# Side-chain substitutions in a minibinder for a hemerythrin domain protein

A binder for this site had to cover aromatic and aliphatic side chains while accommodating the many charged residues around them. The largely helical surface belonged to a hemerythrin domain-containing protein from a Planctomycetaceae bacterium.

Target sequence: MSRIISELEVAALKREHSALDDEIFKWRQWWEQLNEMGQPHFGEMGDRLAHFREHLSSHFEHEESQGCLSLMKHLPEKGADQAEALRKEHPQLLGELDHLISQLQQCEPAFTCWGSAREEFETFLDQLNSHEESEDALLEQLQ

Starting minibinder, 64 residues: RRRFGPAPATPGEFLREFREFLRELREFLRSPARRNPRLRRYFRSRALIVYIFGPAYLAALAAQ

Predicted complex (target, then binder):
């Protein structure tokens, strides 16, 4: 049985993909307050990464239970296979973050690790961006 | 390249790049370009790097 997701359901799924972005862009206000105070802040990189990790985990859970991956998982054939492959990337991405968080939390002094950790995080972001491009491409195929 | 270029060498250099990033982000969020998924992911990546690593990098430069 083949189903075509309605335009309203597709719009709702695309809004779910933007929810993580909305939270990150709200941090813009925090950055502007930091800049206006003119004081350096010694935040722990590991704590900030763990904060991001929790947001990402919540986003993945929503995709799997109520979002685009939950709807596409019920499609027969290629749609279900592609959705399952993307769902399997979620624990892999979270595992990469957990490795980075552990490294930063054990790094003394904190800024001695920052160059290597930044490079690893940039690689992770490339993987996350590619993952989300694949989700967007799957949604477009169903229209 | 869509990420930050070479690491700034001084606190002043970092602050100039940080202010430029904030200006670019504000302009992006006020424009129709914000609906473009590739541009959103580009700015998201830059914002995350700045959010997580920016303050520690500035502190390290200031401590030199």
């Amino acid at each position: 049985m083949s189903r075509i997701i309605s335009e309203l359901e597709v719009a709702a799924l695309k809004r779910e993909h933007s929810a993580l972005d909305d939270e990150i862009f709200k941090w813009r206000q925090w950055w502007e307050q930091l800049n206006e105070m003119g004081q350096p802040h010694f935040g722990e990189m590991g704590d900030r990464l763990a904060h991001f990790r929790e947001h990402l985990s919540s986003h993945f859970e929503h995709e799997e239970s109520q979002g685009c991956l939950s709807l596409m998982k019920h499609l027969p054939e290629k749609g279900a296979d592609q959705a399952e492959a993307l769902r399997k990337e979620h624990p892999q991405l979270l595992g990469e973050l957990d490795h980075l968080i552990s490294q930063l939390q054990q790094c003394e002094p904190a800024f001695t690790c920052w160059g290597s950790a930044r490079e690893e995080f940039e690689t992770f972001l490339d993987q996350l961006n590619s993952h989300e491009e694949s989700e967007d491409a799957l949604l477009e195929q169903l229209q | 390249r869509r990420r930050f270029g070479p690491a700034p060498a001084t606190p002043g250099e970092f602050l100039r790049e940080f202010r430029e990033f904030l200006r670019e982000l504000r302009e992006f969020l006020r424009s129709p370009a914000r609906r473009n998924p590739r541009l959103r992911r580009y700015f998201r990546s830059r914002a995350l790097i700045v959010y997580i690593f920016g303050p520690a990098y500035l502190a390290a430069l200031a401590a030199q």

The binder's second helix supplied most of the starting interface, with additions from its first helix and N-terminal loop. A script chose the substitutions, making each candidate from the current lead, the best design to that point. Every structure and binding outcome was computed, and nothing was measured.

## 1. R40N

The sequence containing R40N was predicted to bind more loosely than the starting design. In the second helix, binder R40 had formed salt bridges with target D21 and D22. The shorter, neutral asparagine kept no stable contact and the pose shifted, suggesting that charge pairing helped position the helix. The substitution was dropped.

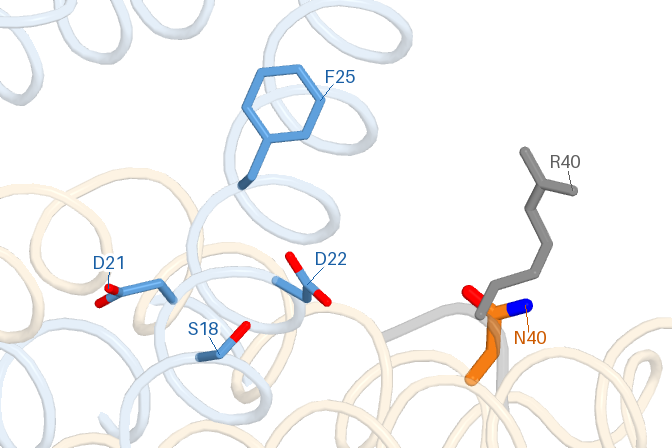
R40N, with the old side chain gray, the new one orange, and target S18, D21, D22 and F25 blue. The close-ups each come from a single predicted structure, whose polar contacts are dashed; the text goes by what most predictions agree on, which may be fewer bonds.

## 2. Y51R and F53Y

Introduced into the current lead, Y51R and F53Y produced a large loss in predicted binding. Binder Y51 had rested against target W27, W30 and R48 and hydrogen-bonded to target H51, while binder F53 lay against target M45, A117, R118 and F121. Added polarity probably suited these surroundings poorly, but no reliable pose emerged. Neither substitution was kept.

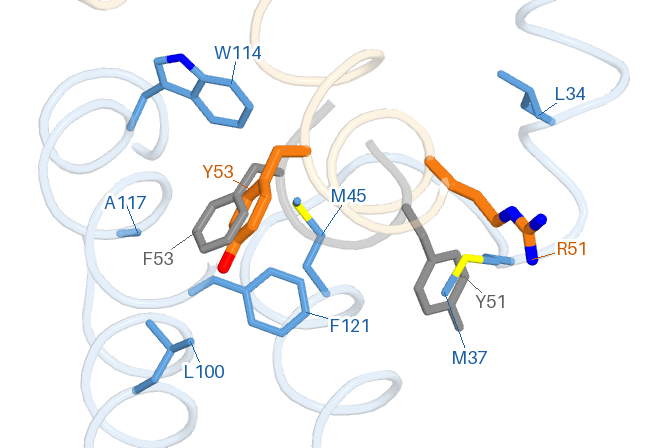
Y51R and F53Y, shown with target residues including M45, W114, A117 and F121.

## 3. R26Y and R41A

R26Y with R41A seemed to diminish modelled affinity. Tyrosine in the first helix lost the salt bridge to target E32. Alanine in the second still touched target N129 but gave up the bridges to target E133 and D136. Either loss of charge pairing could have been responsible, and the pair was discarded.

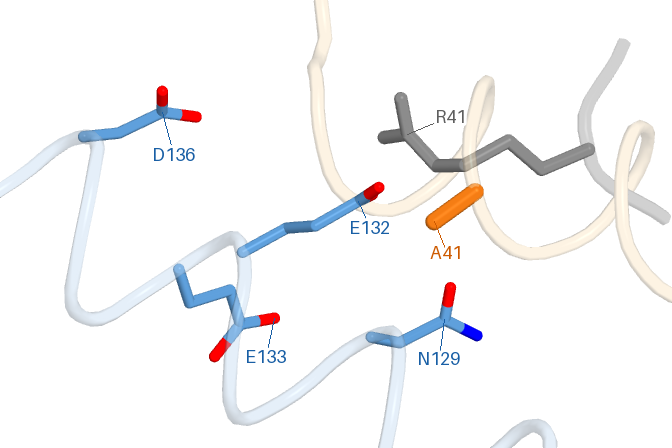
R41A beside target N129, E132, E133 and D136.

## 4. L22H, R44H, F53E and Y57L

The candidate containing L22H, R44H, F53E and Y57L was predicted to bind far more loosely. Binder R44 had bridged target D21 and E132, binder Y57 had leaned on target W114, and binder L22 had been peripheral. A carboxylate in the largely nonpolar setting of binder F53 was plausibly costly, but no dependable pose was found and no cause isolated. The current lead stood.

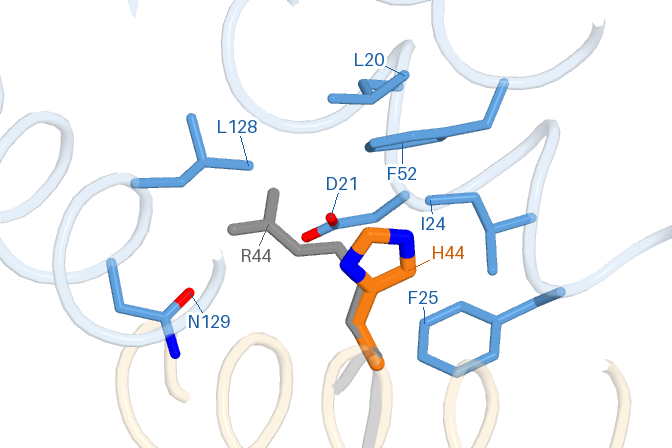
R44H laid onto the earlier design's pose, near target D21, I24, F25 and N129.

## 5. S45A and I49V

In the current lead, S45A and I49V produced a loss in computed binding. Alanine could not keep serine's hydrogen bond to target N129, and valine, a carbon smaller than isoleucine, no longer reached target L125. The pose also moved. Either truncation might have loosened the second helix, and neither was retained.

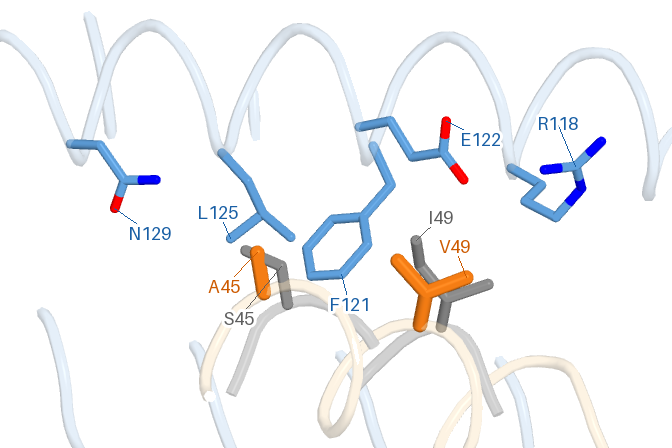
S45A and I49V with target R118, F121, E122, L125 and N129.

## 6. L58R

L58R appeared to enhance predicted affinity. Late in the second helix, leucine had touched target P40. Arginine instead lay against target L34 and hydrogen-bonded to its backbone, and binder F18 gained contact with the same residue. These additions apparently outweighed the nearby like charge of target R48. This candidate became the current lead.

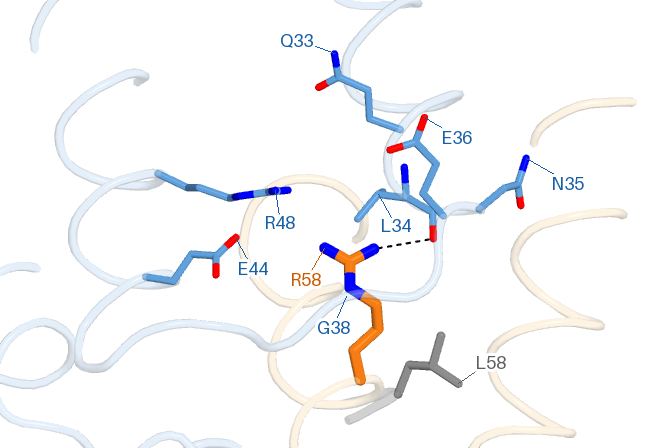
L58R among target residues including L34, E36, G38, E44 and R48.

## 7. R2N and I52Q

The sequence containing R2N and I52Q was expected to bind much more loosely. Binder R2 had touched target E122 from the loop, while binder I52 nestled against target R48, L49 and F121. Burying a polar amide there was a likely penalty, although the complex could not be modelled with confidence. Both substitutions were dropped.

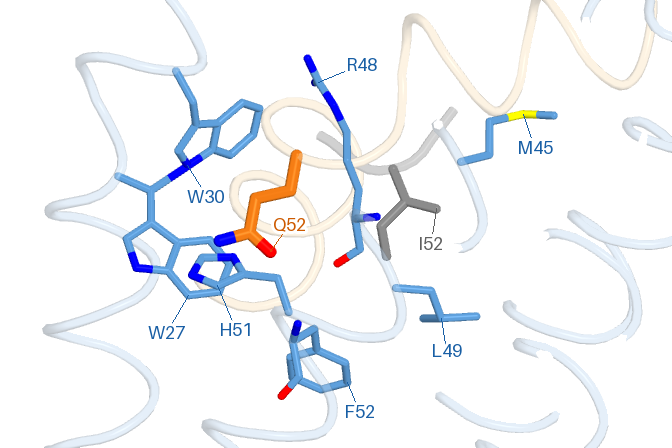
I52Q laid onto the earlier design's pose, with target W27, M45, R48, L49 and F52.

## 8. G5H, R40N, R41H and Y51M

Introduced together, G5H, R40N, R41H and Y51M produced a large predicted loss in binding. Binder G5 had only grazed the target, but the arginines had paired with target D21, D22, E133 and D136. Methionine also lacked the ring and hydroxyl of binder Y51. These losses may have compounded; the candidate had no trustworthy pose and was set aside.

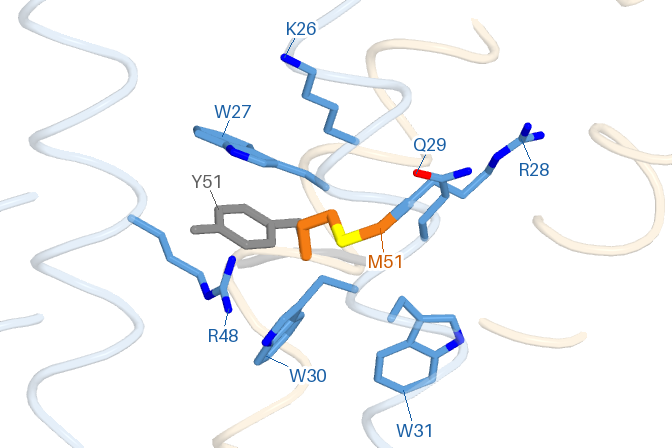
Y51M near target W27, W30, W31 and R48.

## 9. P6K, F43L, I49S and F53Y

P6K, F43L, I49S and F53Y seemed to diminish computed affinity sharply. Binder P6 had made no lasting contact, whereas binder F43 had covered target F25 and binder I49 had met target R118, F121, E122 and L125. Reduced hydrophobic coverage was a plausible cause, with no reliable pose to confirm it. None was carried forward.

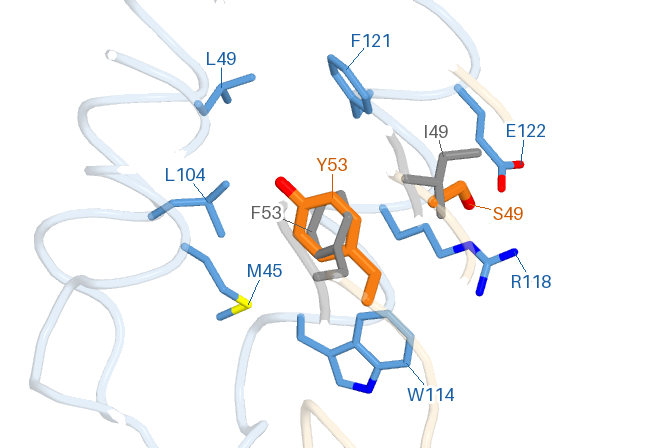
I49S and F53Y laid onto the earlier design's pose, near target M45, L104, R118, F121 and E122.

## 10. F53Y

The sequence containing F53Y alone was predicted to bind more loosely. Tyrosine hydrogen-bonded to the backbone of target A117 and R118 and touched target W114, but lost phenylalanine's contact with target L104. The new bonds perhaps failed to repay the cost of desolvating a hydroxyl. The larger losses of candidates 2 and 9 therefore probably involved their other substitutions. Phenylalanine stayed.

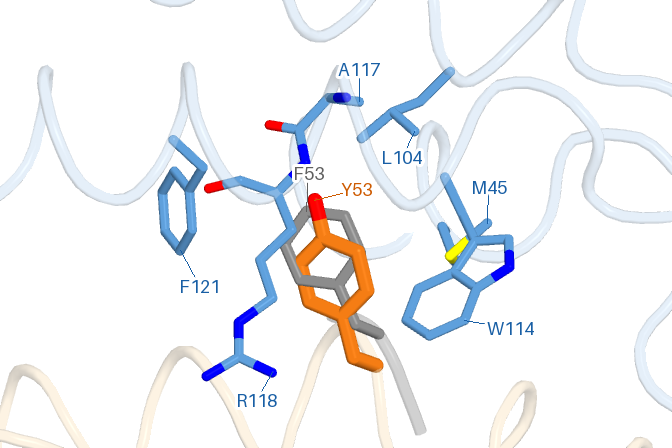
F53Y with target M45, L104, W114, A117, R118 and F121.

## 11. R2K and A7L

Placed in the current lead, R2K and A7L produced essentially no net change in predicted binding. Within the binder's loop, lysine lost arginine's contact with target E122, and leucine met target R118 where alanine had met target W114. These contacts seemed either minor or mutually offsetting. The pair was not adopted.

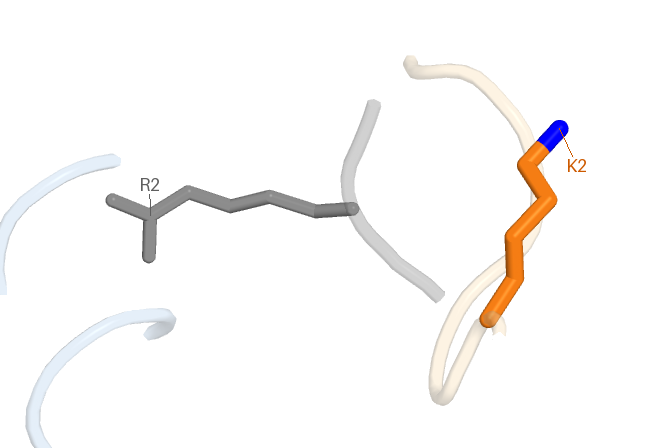
R2K, with the old binder laid onto the new pose and no target residue close enough to draw.

## 12. L61Q

L61Q seemed to leave modelled affinity intact. Near the binder's C-terminus, leucine had only brushed target M37, and glutamine found no steady partner, so there was apparently little to lose. The current lead was kept.

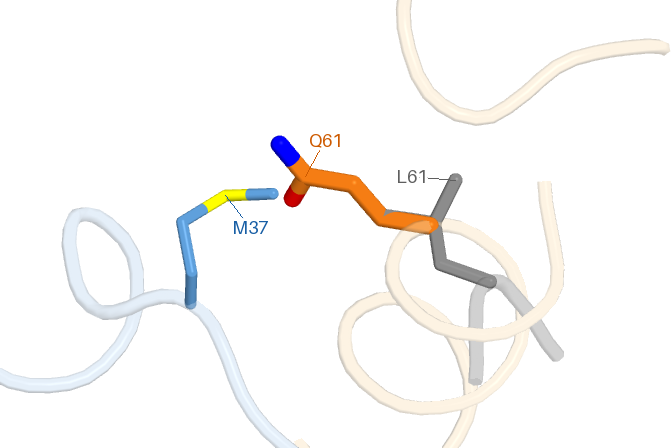
L61Q beside target M37.

## 13. R38F

The sequence containing R38F was predicted to bind about as tightly as the current lead. Unlike binder R40 and R41, this arginine had made only marginal contact, with target E133, which may explain the tolerance. Phenylalanine made no persistent contact, although binder R3 newly reached target L125. The substitution was not retained.

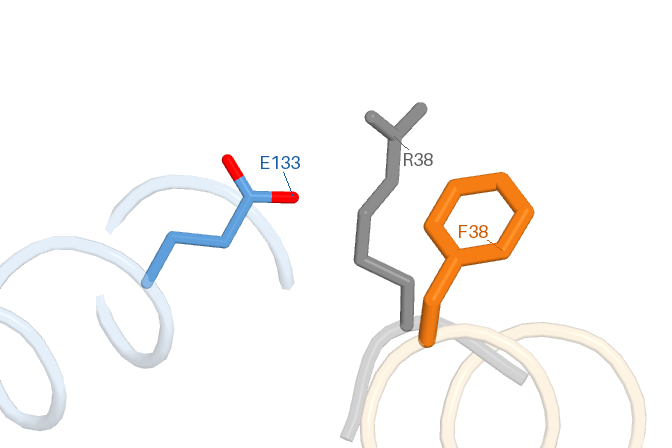
R38F beside target E133.

## 14. V50I and A56I

Introduced into the current lead, V50I and A56I produced a gain in predicted binding. Binder I56 preserved alanine's contacts with target M45 and W114 and added target F111, while position 50 remained marginal. Elsewhere, binder F4 and F14 gained contacts and binder I49 lost some. Fuller nonpolar packing at position 56 was a reasonable explanation, though untested alone. Both substitutions entered the current lead.

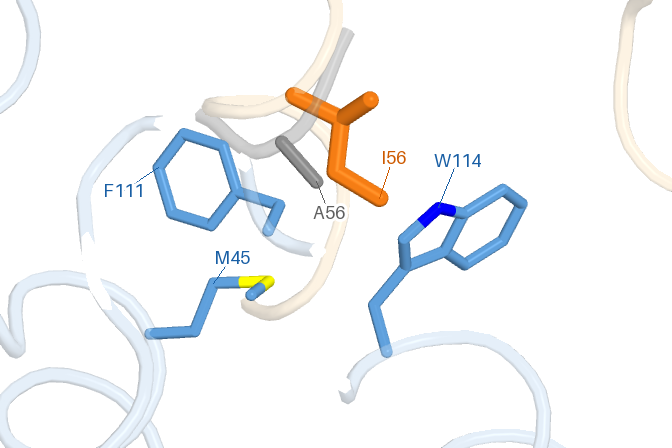
A56I with target M45, F111 and W114.

## 15. F4W, F18H, L22R and S45D

F4W, F18H, L22R and S45D together appeared to enhance computed affinity. In the first helix, binder F18 and L22 had both touched target W31. Their replacements each lay against target W30 and L34, with histidine hydrogen-bonding to the backbone of target W30 and arginine to that of target W31.

Binder D45 kept the hydrogen bond to target N129, which binder R44 lost, and added contact with target L125. Binder W4 stayed on target E122. Closer engagement of the first helix may have driven the gain, but no single substitution could be credited. All four were carried forward.

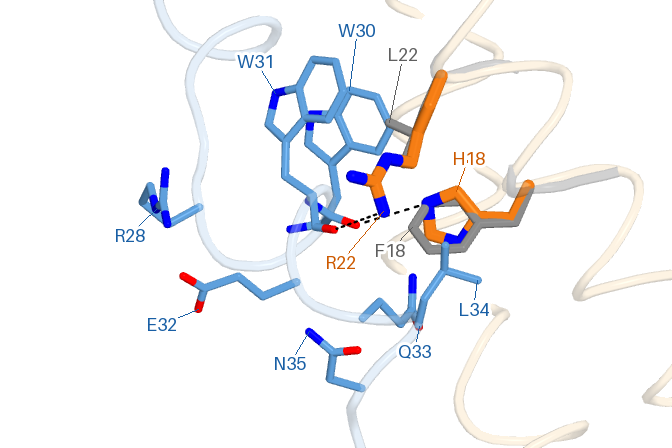
F18H and L22R with target residues including W30, W31, E32, Q33 and L34.

## 16. P8E and I50V

The sequence containing P8E and I50V was predicted to bind far more loosely. Glutamate lost proline's faint contact with target R118, and binder position 50 lost a backbone hydrogen bond with target Q33. The pose shifted, and binder W4 and A7 lost contacts with target E122, W114 and R118. Since earlier leads had carried V50, a loop loosened by proline's removal was one possible cause. The pair was rejected.

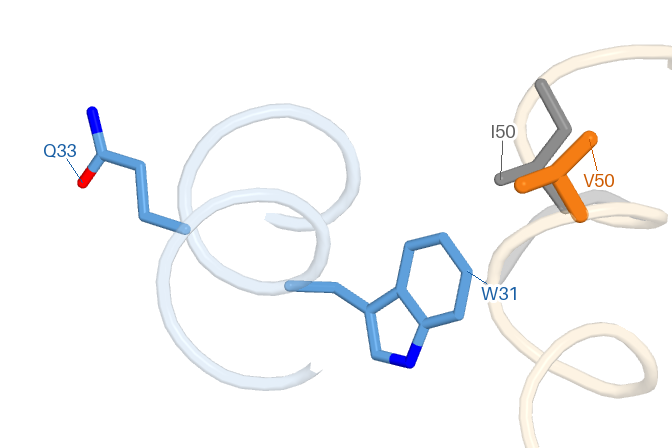
I50V near target W31 and Q33.

## Final design and preferences of the site

Candidate 15 was the best overall, with a confidently modelled interface and far stronger predicted binding than the start. It carried F4W, F18H, L22R, S45D, V50I, A56I and L58R.

Final sequence: RRRWGPAPATPGEFLREHREFRRELREFLRSPARRNPRLRRYFRDRALIIYIFGPIYRAALAAQ

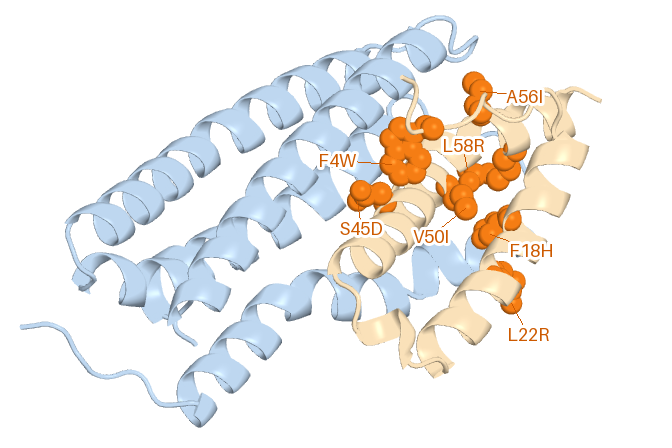
The whole final complex, with the target pale blue, the binder pale orange, and side chains that differ from the start as orange spheres.

The predictions favored a hydrophobic face on the second helix. Binder L48, I49, I52 and F53 gathered around target F121, binder Y51 met target W27 and W30, and binder I56 reached target F111 and W114. Around this core, they favored arginines at binder positions 40, 41 and 44, facing target carboxylates, and at 58, which finally paired with target E36 and E44. Hydrogen-bonding side chains at binder positions 18, 22 and 45 also suited the models. Among these preferences, only those at 40, 53 and 58 rested on single substitutions.

The predictions argued against adding polarity to the core, even a hydroxyl at binder position 53. Combinations that shortened core side chains, removed salt-bridging arginines or replaced binder P8 along with I50 were likewise ones to avoid.